The surface this nanobody covers combines short helices, strands and loops, and offers hydrophobic, polar and charged groups. It belongs to a DUF2726 domain-containing protein from the Vibrio harveyi group. All structures and outcomes here are computed, not measured.

Target sequence: MATKTERRFYSVLQELIPDEYVIHSQVSLMALVQPTNFKDNSRTWAKRMDYVITDRDTKVLAVIELDDSSHRQKKRQERDIYVNNALNGHHPLLRFEARNSYDKTHIATVLERDTIIKCRGLESVLQYS

Starting nanobody: QVQLQESGGGLVQAGGSLRLSCAASGNTISDFKVGWYRQAPGKEREFVAGINKGGTFYADSVKGRFTISRDNAKNTVYLQMNSLKPEDTAVYYCAAFLSHILPDYWGQGTQVTVSS

A model of the two together, with the target as the first chain:
């Protein structure tokens, strides 16, 4: 079940992401990695990614993790490095902090900087809120 | 298109053994990554064991007790569960993954109940 901060982040993505893209949630990391390009282990098999954005033909354009305040712990940092290595060279991975409210301009800037995704303009986003 | 069907679940006393099967139809699964997952009541689904071309993988809680294997001629993946404990009680699911394809494929699950 999605948390309140996760549902709020999803709503922001719906506002920013035009209809030619599809937003998927809770996507298995095993669906995203190549069998010959990474070291499989139990962590890869257990990991689900918070969001994945694709085109209408399911081509992966962005993988998104929503990190909470415990992200700075060593155990979580080691897990993050592992996920980063599994996706490296295959899909853009974007990390955002979980919050009660989100800076839509910042999220759009990161998406357009690090992926080929083109977000809606802020005035059109405000029309949906 | 792959359909997965788990079987082999049931009631067993602690210390006992069960063998689960994940039979695939609709396509061959030899190129797929196949995993077993389990979900106990009130808990999140967790990884148990996985198999791909490169080898086998196990959650720490089952290492040394569970063995995953594959029979490509029968298009089936097995989970041999030995030295079963009450905390192994769960619905067990198999799932098949081919990188670059969404969504993944899941079976309907088979119940395993380990009594003390």
């Amino acid at each position: 079940m999605a948390t309140k901060t996760e549902r709020r982040f999803y709503s922001v993505l719906q506002e920013l992401i035009p209809d030619e893209y599809v937003i998927h949630s809770q996507v298995s990391l095993m669906a995203l990695v190549q069998p010959t390009n990474f070291k499989d282990n139990s962590r890869t098999w257990a990991k689900r990614m918070d969001y994945v954005i694709t085109d209408r033909d399911t081509k992966v354009l962005a993988v998104i993790e929503l990190d909470d305040s415990s992200h700075r712990q060593k155990k979580r940092q080691e897990r993050d490095i592992y996920v980063n290595n599994a996706l490296n060279g295959h899909h853009p991975l974007l990390r955002f902090e979980a919050r009660n409210s989100y800076d839509k301009t910042h999220i759009a800037t990161v998406l357009e900087r690090d992926t080929i995704i083109k977000c809606r303009g802020l005035e059109s986003v405000l029309q949906y809120s | 298109q792959v359909q997965l069907q788990e079987s082999g679940g049931g009631l067993v006393q602690a210390g006992g053994s069960l063998r689960l099967s994940c039979a695939a139809s609709g396509n061959t699964i030899s190129d797929f990554k196949v995993g077993w997952y389990r979900q106990a009541p009130g808990k999140e689904r967790e990884f148990v064991a996985g198999i791909n071309k490169g080898g086998t993988f196990y959650a720490d809680s089952v290492k040394g007790r569970f063995t995953i294997s594959r029979d490509n001629a029968k298009n089936t993946v097995y989970l041999q569960m030995n030295s079963l404990k009450p905390e192994d009680t769960a619905v067990y699911y198999c799932a098949a993954f081919l990188s670059h394809i969404l969504p993944d494929y899941w079976g309907q699950g088979t119940q395993v109940t380990v009594s003390s």

Numbering is sequential along each chain and follows no antibody scheme. Replacements are always in the nanobody, and each variant is compared with the parent sequence, the best design so far.

Problem: The starting nanobody has no reliable placement, so its contacts are unknown. What does Gly50→Pro/Phe97→Tyr/His100→Arg, spanning CDR2 and CDR3, do?

Solution: The variant ranks worse and is dropped. It too lacks a dependable pose, leaving no contacts to explain the result.

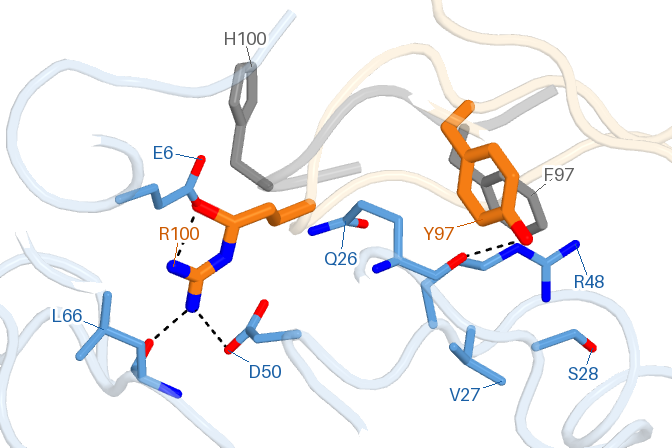
Phe97→Tyr/His100→Arg is overlaid near target Gln26, Ser28 and Arg48, with old side chains gray, new ones orange and target residues blue. Each close-up shows one of several predicted models, with close polar atoms joined by dashes; the discussion ignores those that don't recur across predictions.

Problem: With contacts still unknown, what follows from Phe57→Ala/Leu102→Ile?

Solution: Predicted affinity rises, and this becomes the parent sequence. Ala57 in CDR2 grazes target Asn41, Ser42 and Trp45, while Ile102 in CDR3 rests against target His24, Val27, Val52 and Thr54. Less bulk at 57 or a better hydrophobic fit at 102 could be responsible.

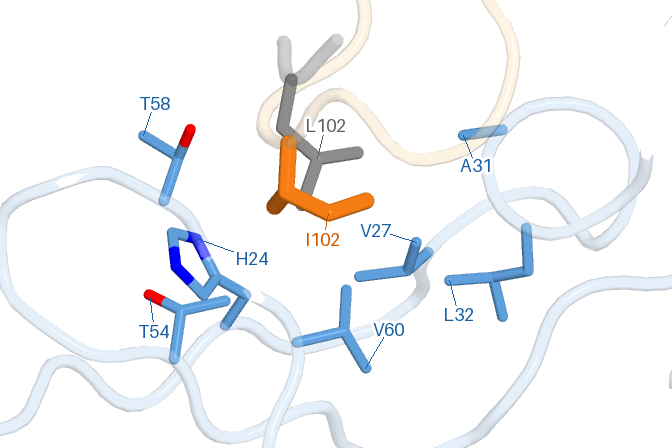
Leu102→Ile is shown with target His24, Val27 and Thr54.

Problem: Binder Gly50 brushes target Trp45, and binder Asn52 hydrogen-bonds to target Asp40. How does Gly50→Tyr/Asn52→Val fare?

Solution: It ranks far worse and is discarded. No reliable pose remains. Tyrosine may crowd target Trp45, and the valine side chain cannot hydrogen-bond.

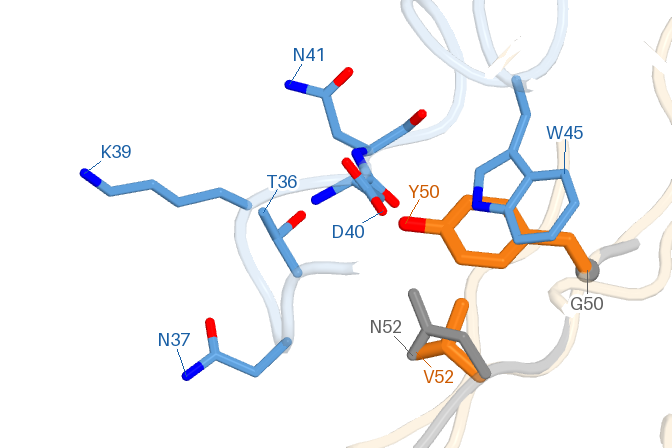
Gly50→Tyr/Asn52→Val is overlaid near target Asp40, Asn41 and Trp45.

Problem: What happens when Asn52→Ser alone changes that hydrogen-bond partner of target Asp40?

Solution: The variant is expected to be a stronger binder and is carried forward. Ser52 keeps the bond to target Asp40, so the shorter polar side chain may simply fit more comfortably.

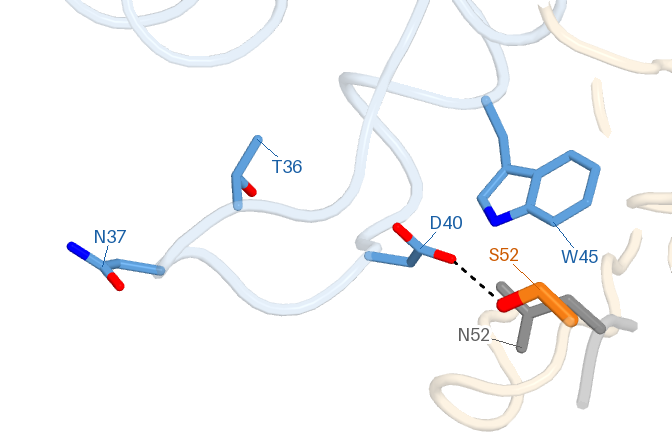
Asn52→Ser appears beside target Thr36, Asn37, Asp40 and Trp45.

Problem: Binder Phe97 lies against target Ser28, Met30, Ala31 and Trp45, the last also brushed by binder Gly50. What is the effect of Gly50→Arg/Phe97→Trp?

Solution: Predicted affinity falls sharply, and the parent sequence stays. The nanobody can no longer be placed with confidence. Both replacements add bulk near target Trp45, where room may be scarce.

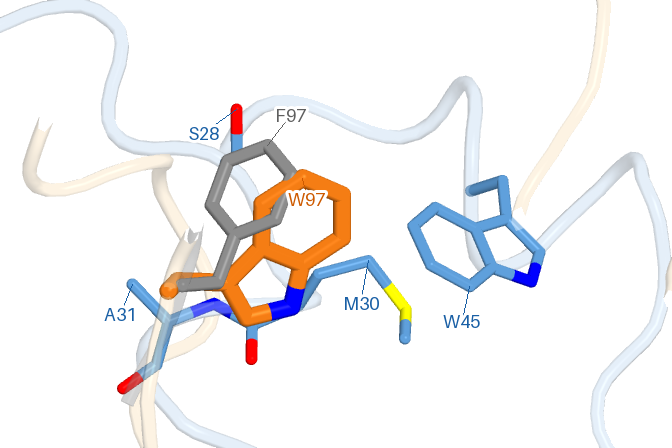
Phe97→Trp is overlaid on target Ser28, Met30, Ala31 and Trp45.

Problem: In the binder, Gly50 skims target Trp45, Ala57 rests on target Asn41, and Asp104 hydrogen-bonds to target Ser28. How does Gly50→Ile/Ala57→Thr/Asp104→Asn compare?

Solution: It underperforms badly in silico and is rejected. The pose is again uncertain. Crowding at position 50 is a recurring suspect, though losing the charge at 104 could contribute.

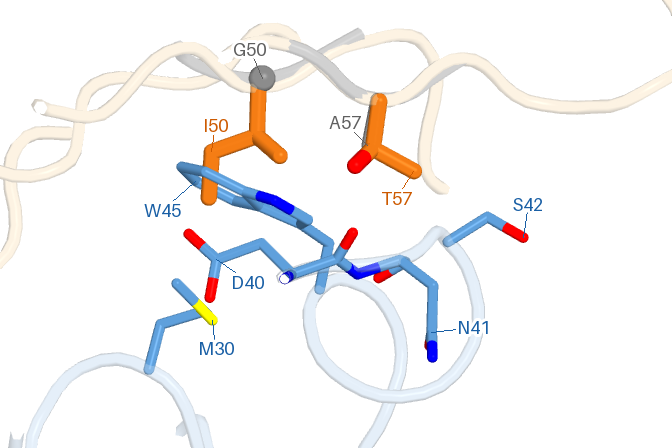
Gly50→Ile/Ala57→Thr is overlaid near target Met30, Asn41 and Trp45.

Problem: Binder Ile101 only grazes target Ala31, while binder Asp104 bonds to target Ser28. What comes of Ile101→Thr/Asp104→Glu?

Solution: The pair is predicted to be advantageous and joins the parent sequence. Glu104 hydrogen-bonds to the backbone of target Ser28 and forms a salt bridge with target Arg48, plausibly through its longer reach. Thr101 bonds to target Thr58 and, backbone to backbone, to target Ala31. Binder His100 also gains contacts with target Leu32, Val33 and His90. Neither replacement can be credited alone.

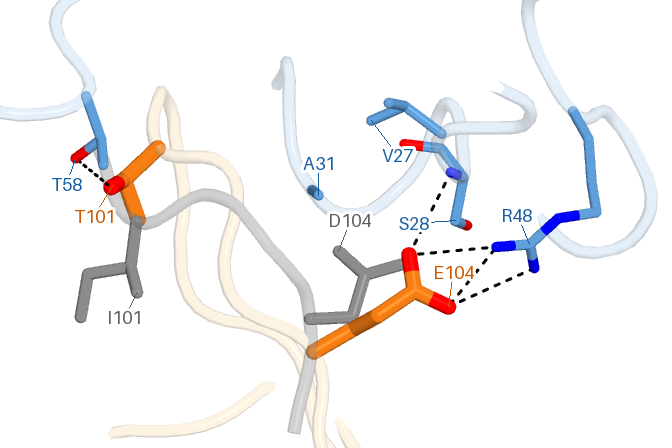
Ile101→Thr/Asp104→Glu is drawn with target Ser28, Ala31, Arg48 and Thr58.

Problem: Binder Leu98 lightly touches target Met30 and Ala31. Binder His100 hydrogen-bonds to target Ala31, Leu32 and His91 and nestles against target Val33, His90 and His91. What does Leu98→Asp/His100→Thr do?

Solution: It ranks about the same and is not kept. Asp98 skims target Ala31, Thr100 has no lasting contact, and binder Thr101 loses its hydrogen bonds. The lost interactions may matter less than they appear to.

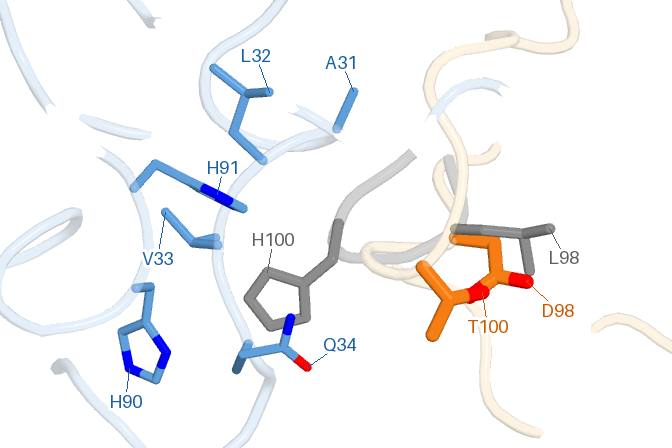
Leu98→Asp/His100→Thr is shown near target Ala31, Leu32, His90 and His91.

Problem: Lys33 in CDR1 hydrogen-bonds to the target backbone at Met30 and Val33 and lies along target Met30, Pro35 and Trp45. What about Lys33→Asp?

Solution: This replacement is predicted to be severely damaging, so lysine stays. No trustworthy pose is found. Short, negative aspartate probably can neither donate bonds to backbone carbonyls nor reproduce lysine's packing.

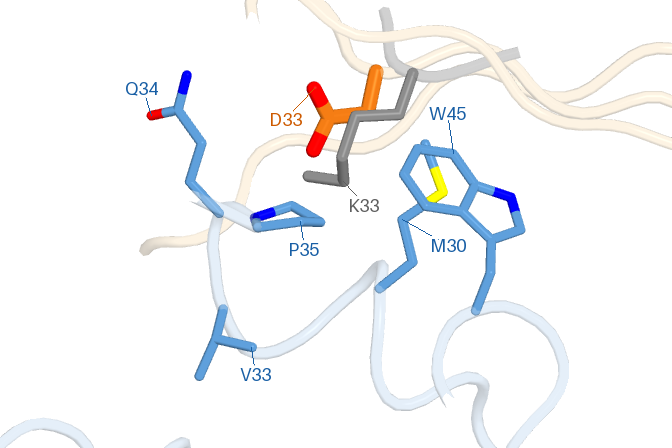
Lys33→Asp appears among target Met30, Val33, Pro35 and Trp45.

Problem: In the current model, binder Ser52 rests on target Phe38, and binder Ala57 brushes target Asn41 and Trp45. How does Ser52→Thr/Ala57→Thr perform?

Solution: The pair is predicted to be tolerated, without gain, and is left behind. Both threonines meet target Trp45, and Thr57 also bonds to target Asp40 and contacts target Asn41. Binder Lys33 loses its packing against that tryptophan, perhaps offsetting the additions.

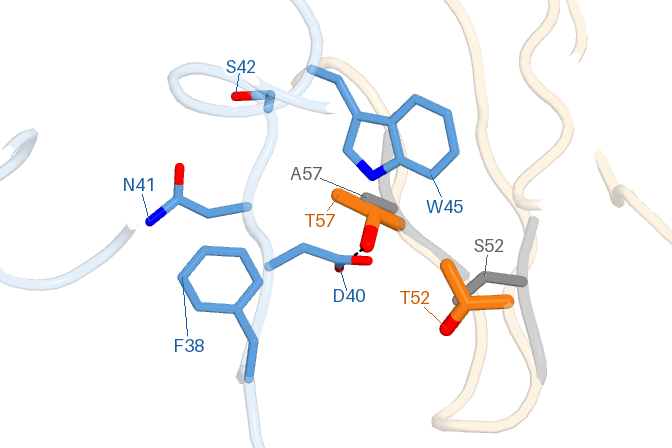
Ser52→Thr/Ala57→Thr is drawn beside target Phe38, Asp40, Asn41 and Trp45.

Problem: Binder Gly55 has only glancing contact with target Phe38, as does binder Leu98 with target Met30 and Ala31, and binder Pro103 with target Thr58. What follows from Gly55→Arg/Leu98→Asp/Pro103→Leu?

Solution: The variant outperforms the parent sequence in silico and takes its place. Arg55 hydrogen-bonds to the target backbone at Pro35, Thr36 and Phe38 and forms a salt bridge with target Asp40. Binder Lys53 gains packing against target Pro35, though some contacts elsewhere disappear. Asp98 and Leu103 merely graze target Ala31, so arginine is the likeliest contributor, although no variant isolates it.

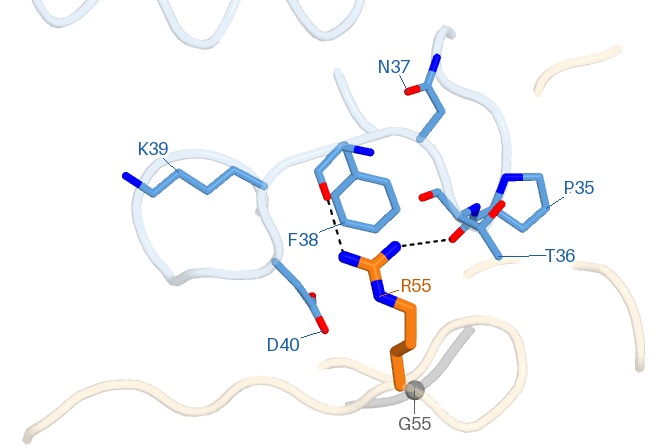
Gly55→Arg is shown with target Pro35, Thr36, Phe38 and Asp40.

Problem: Binder Arg55 holds that target loop, and binder Phe97 sits against target Ser28, Met30, Ala31 and Trp45. What does Arg55→Leu/Phe97→Leu change?

Solution: Predicted affinity holds roughly level, and the parent sequence is retained. Leu55 leans on target Phe38 and Asp40, while Leu97 keeps the old partners except target Trp45. Extra packing by binder Phe47 and Ile102 may compensate for the lost polar bonds.

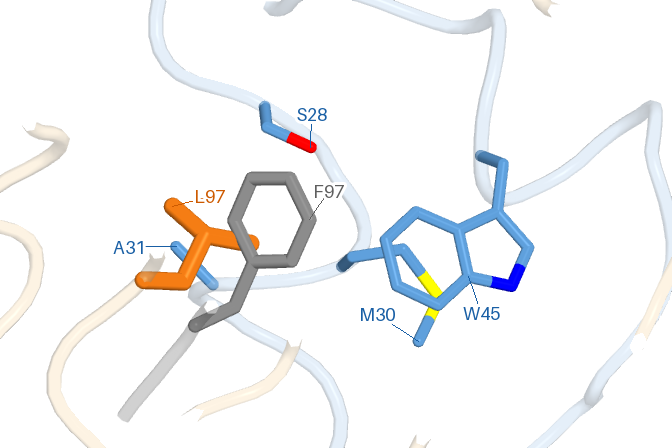
Phe97→Leu appears with target Ser28, Met30, Ala31 and Trp45.

Problem: Binder Ala59 just reaches target Ser42, and binder Thr101 now only skims target Thr58. How does Ala59→Asp/Thr101→Tyr rank?

Solution: It ranks about equally and is not adopted. Asp59 settles against target Ser42, and Tyr101 grazes target Asp57 and Thr58, suggesting that both positions are peripheral.

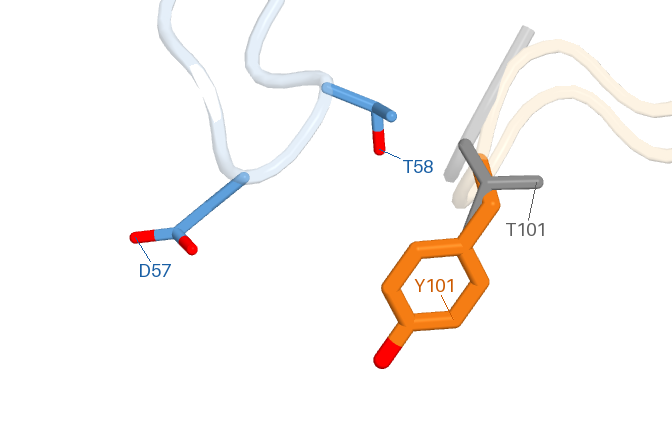
Thr101→Tyr is drawn near target Asp57 and Thr58.

Problem: Binder Ser52 bonds to the backbone of target Pro35 and rests on target Phe38, while binder Thr101 skims target Thr58. What results from Ser52→Asp/Thr101→Glu?

Solution: The variant is expected to be a much weaker binder and is dropped. It adopts a different pose, with Asp52 brushing target Trp45 and Glu101 contacting target Arg43 and Ala46 and forming a salt bridge with target Lys47. Aspartate may suit the original site poorly, near backbone carbonyls and target Asp40, but either replacement could drive the shift.

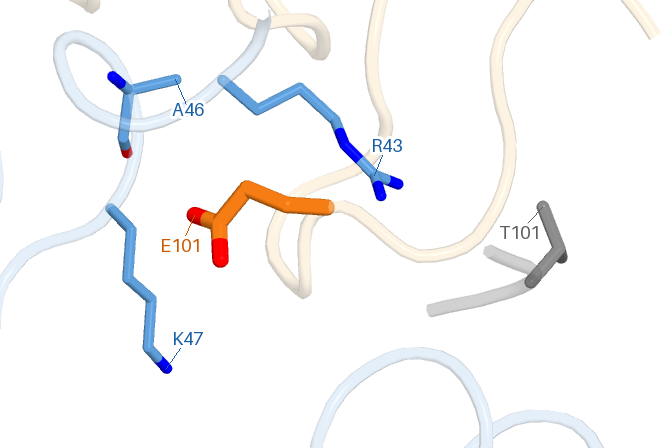
Thr101→Glu is overlaid near target Arg43, Ala46 and Lys47.

Problem: In the binder, Gly50 brushes target Trp45, Ala57 lies against target Asp40 and Asn41, and Asp98 grazes target Ala31. How does Gly50→Leu/Ala57→Ser/Asp98→Trp fare?

Solution: Predicted affinity falls steeply, so the parent sequence stands. Ser57 and Trp98 make only light contacts. Leu50 presses against target Met30 and Phe38, while binder Lys33 loses packing with target Val33, Phe38 and Trp45. Leucine may intrude on space the lysine needs.

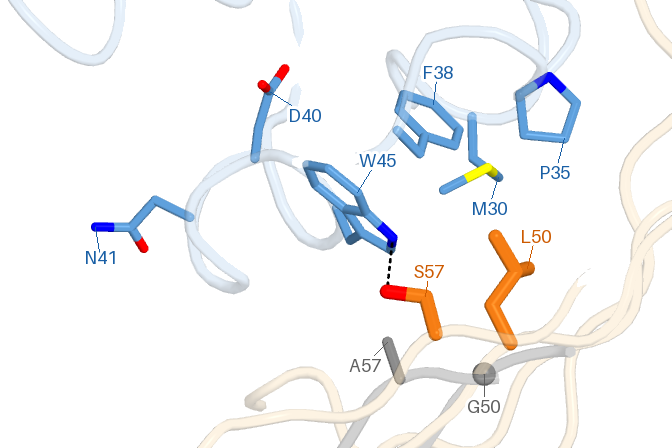
Gly50→Leu/Ala57→Ser is shown with target Met30, Phe38, Asp40 and Trp45.

The best design carries Asn52→Ser/Gly55→Arg/Phe57→Ala/Leu98→Asp/Ile101→Thr/Leu102→Ile/Pro103→Leu/Asp104→Glu. It ranks far better than the start, and its interface is predicted with moderate confidence.

Final sequence: QVQLQESGGGLVQAGGSLRLSCAASGNTISDFKVGWYRQAPGKEREFVAGISKGRTAYADSVKGRFTISRDNAKNTVYLQMNSLKPEDTAVYYCAAFDSHTILEYWGQGTQVTVSS

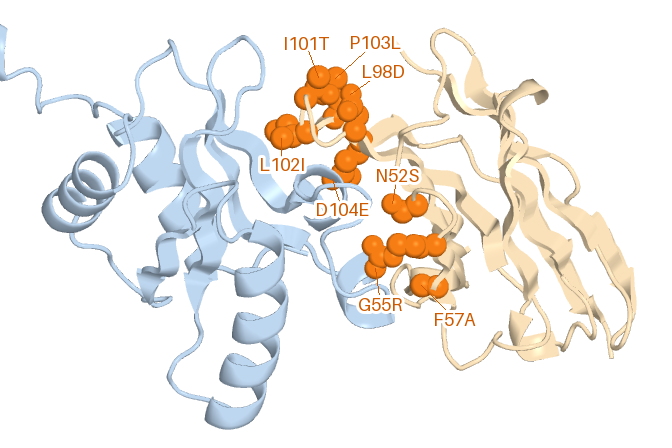
The whole final complex shows the target in pale blue and the nanobody in pale orange, with side chains that differ from the start as orange spheres.

For this target, the predictions favor a long, positive hydrogen-bond donor at binder position 33, where lysine reaches the backbone of target Met30 and Val33. In CDR2 they favor a small, neutral polar residue at 52 and a small residue at 57. Arginine at 55 suits the target loop from Pro35 to Asp40, although a variant with leucine there ranks similarly. Framework residues Tyr37 and Phe47 add contacts around target Trp45.

In CDR3, the favored pattern is a hydrophobic residue at 97 against target Met30 and Ala31, isoleucine at 102 against target His24 and Thr54, and glutamate at 104 facing target Arg48. Binder positions 59, 98 and 100 appear more permissive. The predictions argue against aspartate at 33, against acids at 52 and 101 together, and against replacing Gly50: every variant that does so ranks worse, though each also carries other replacements.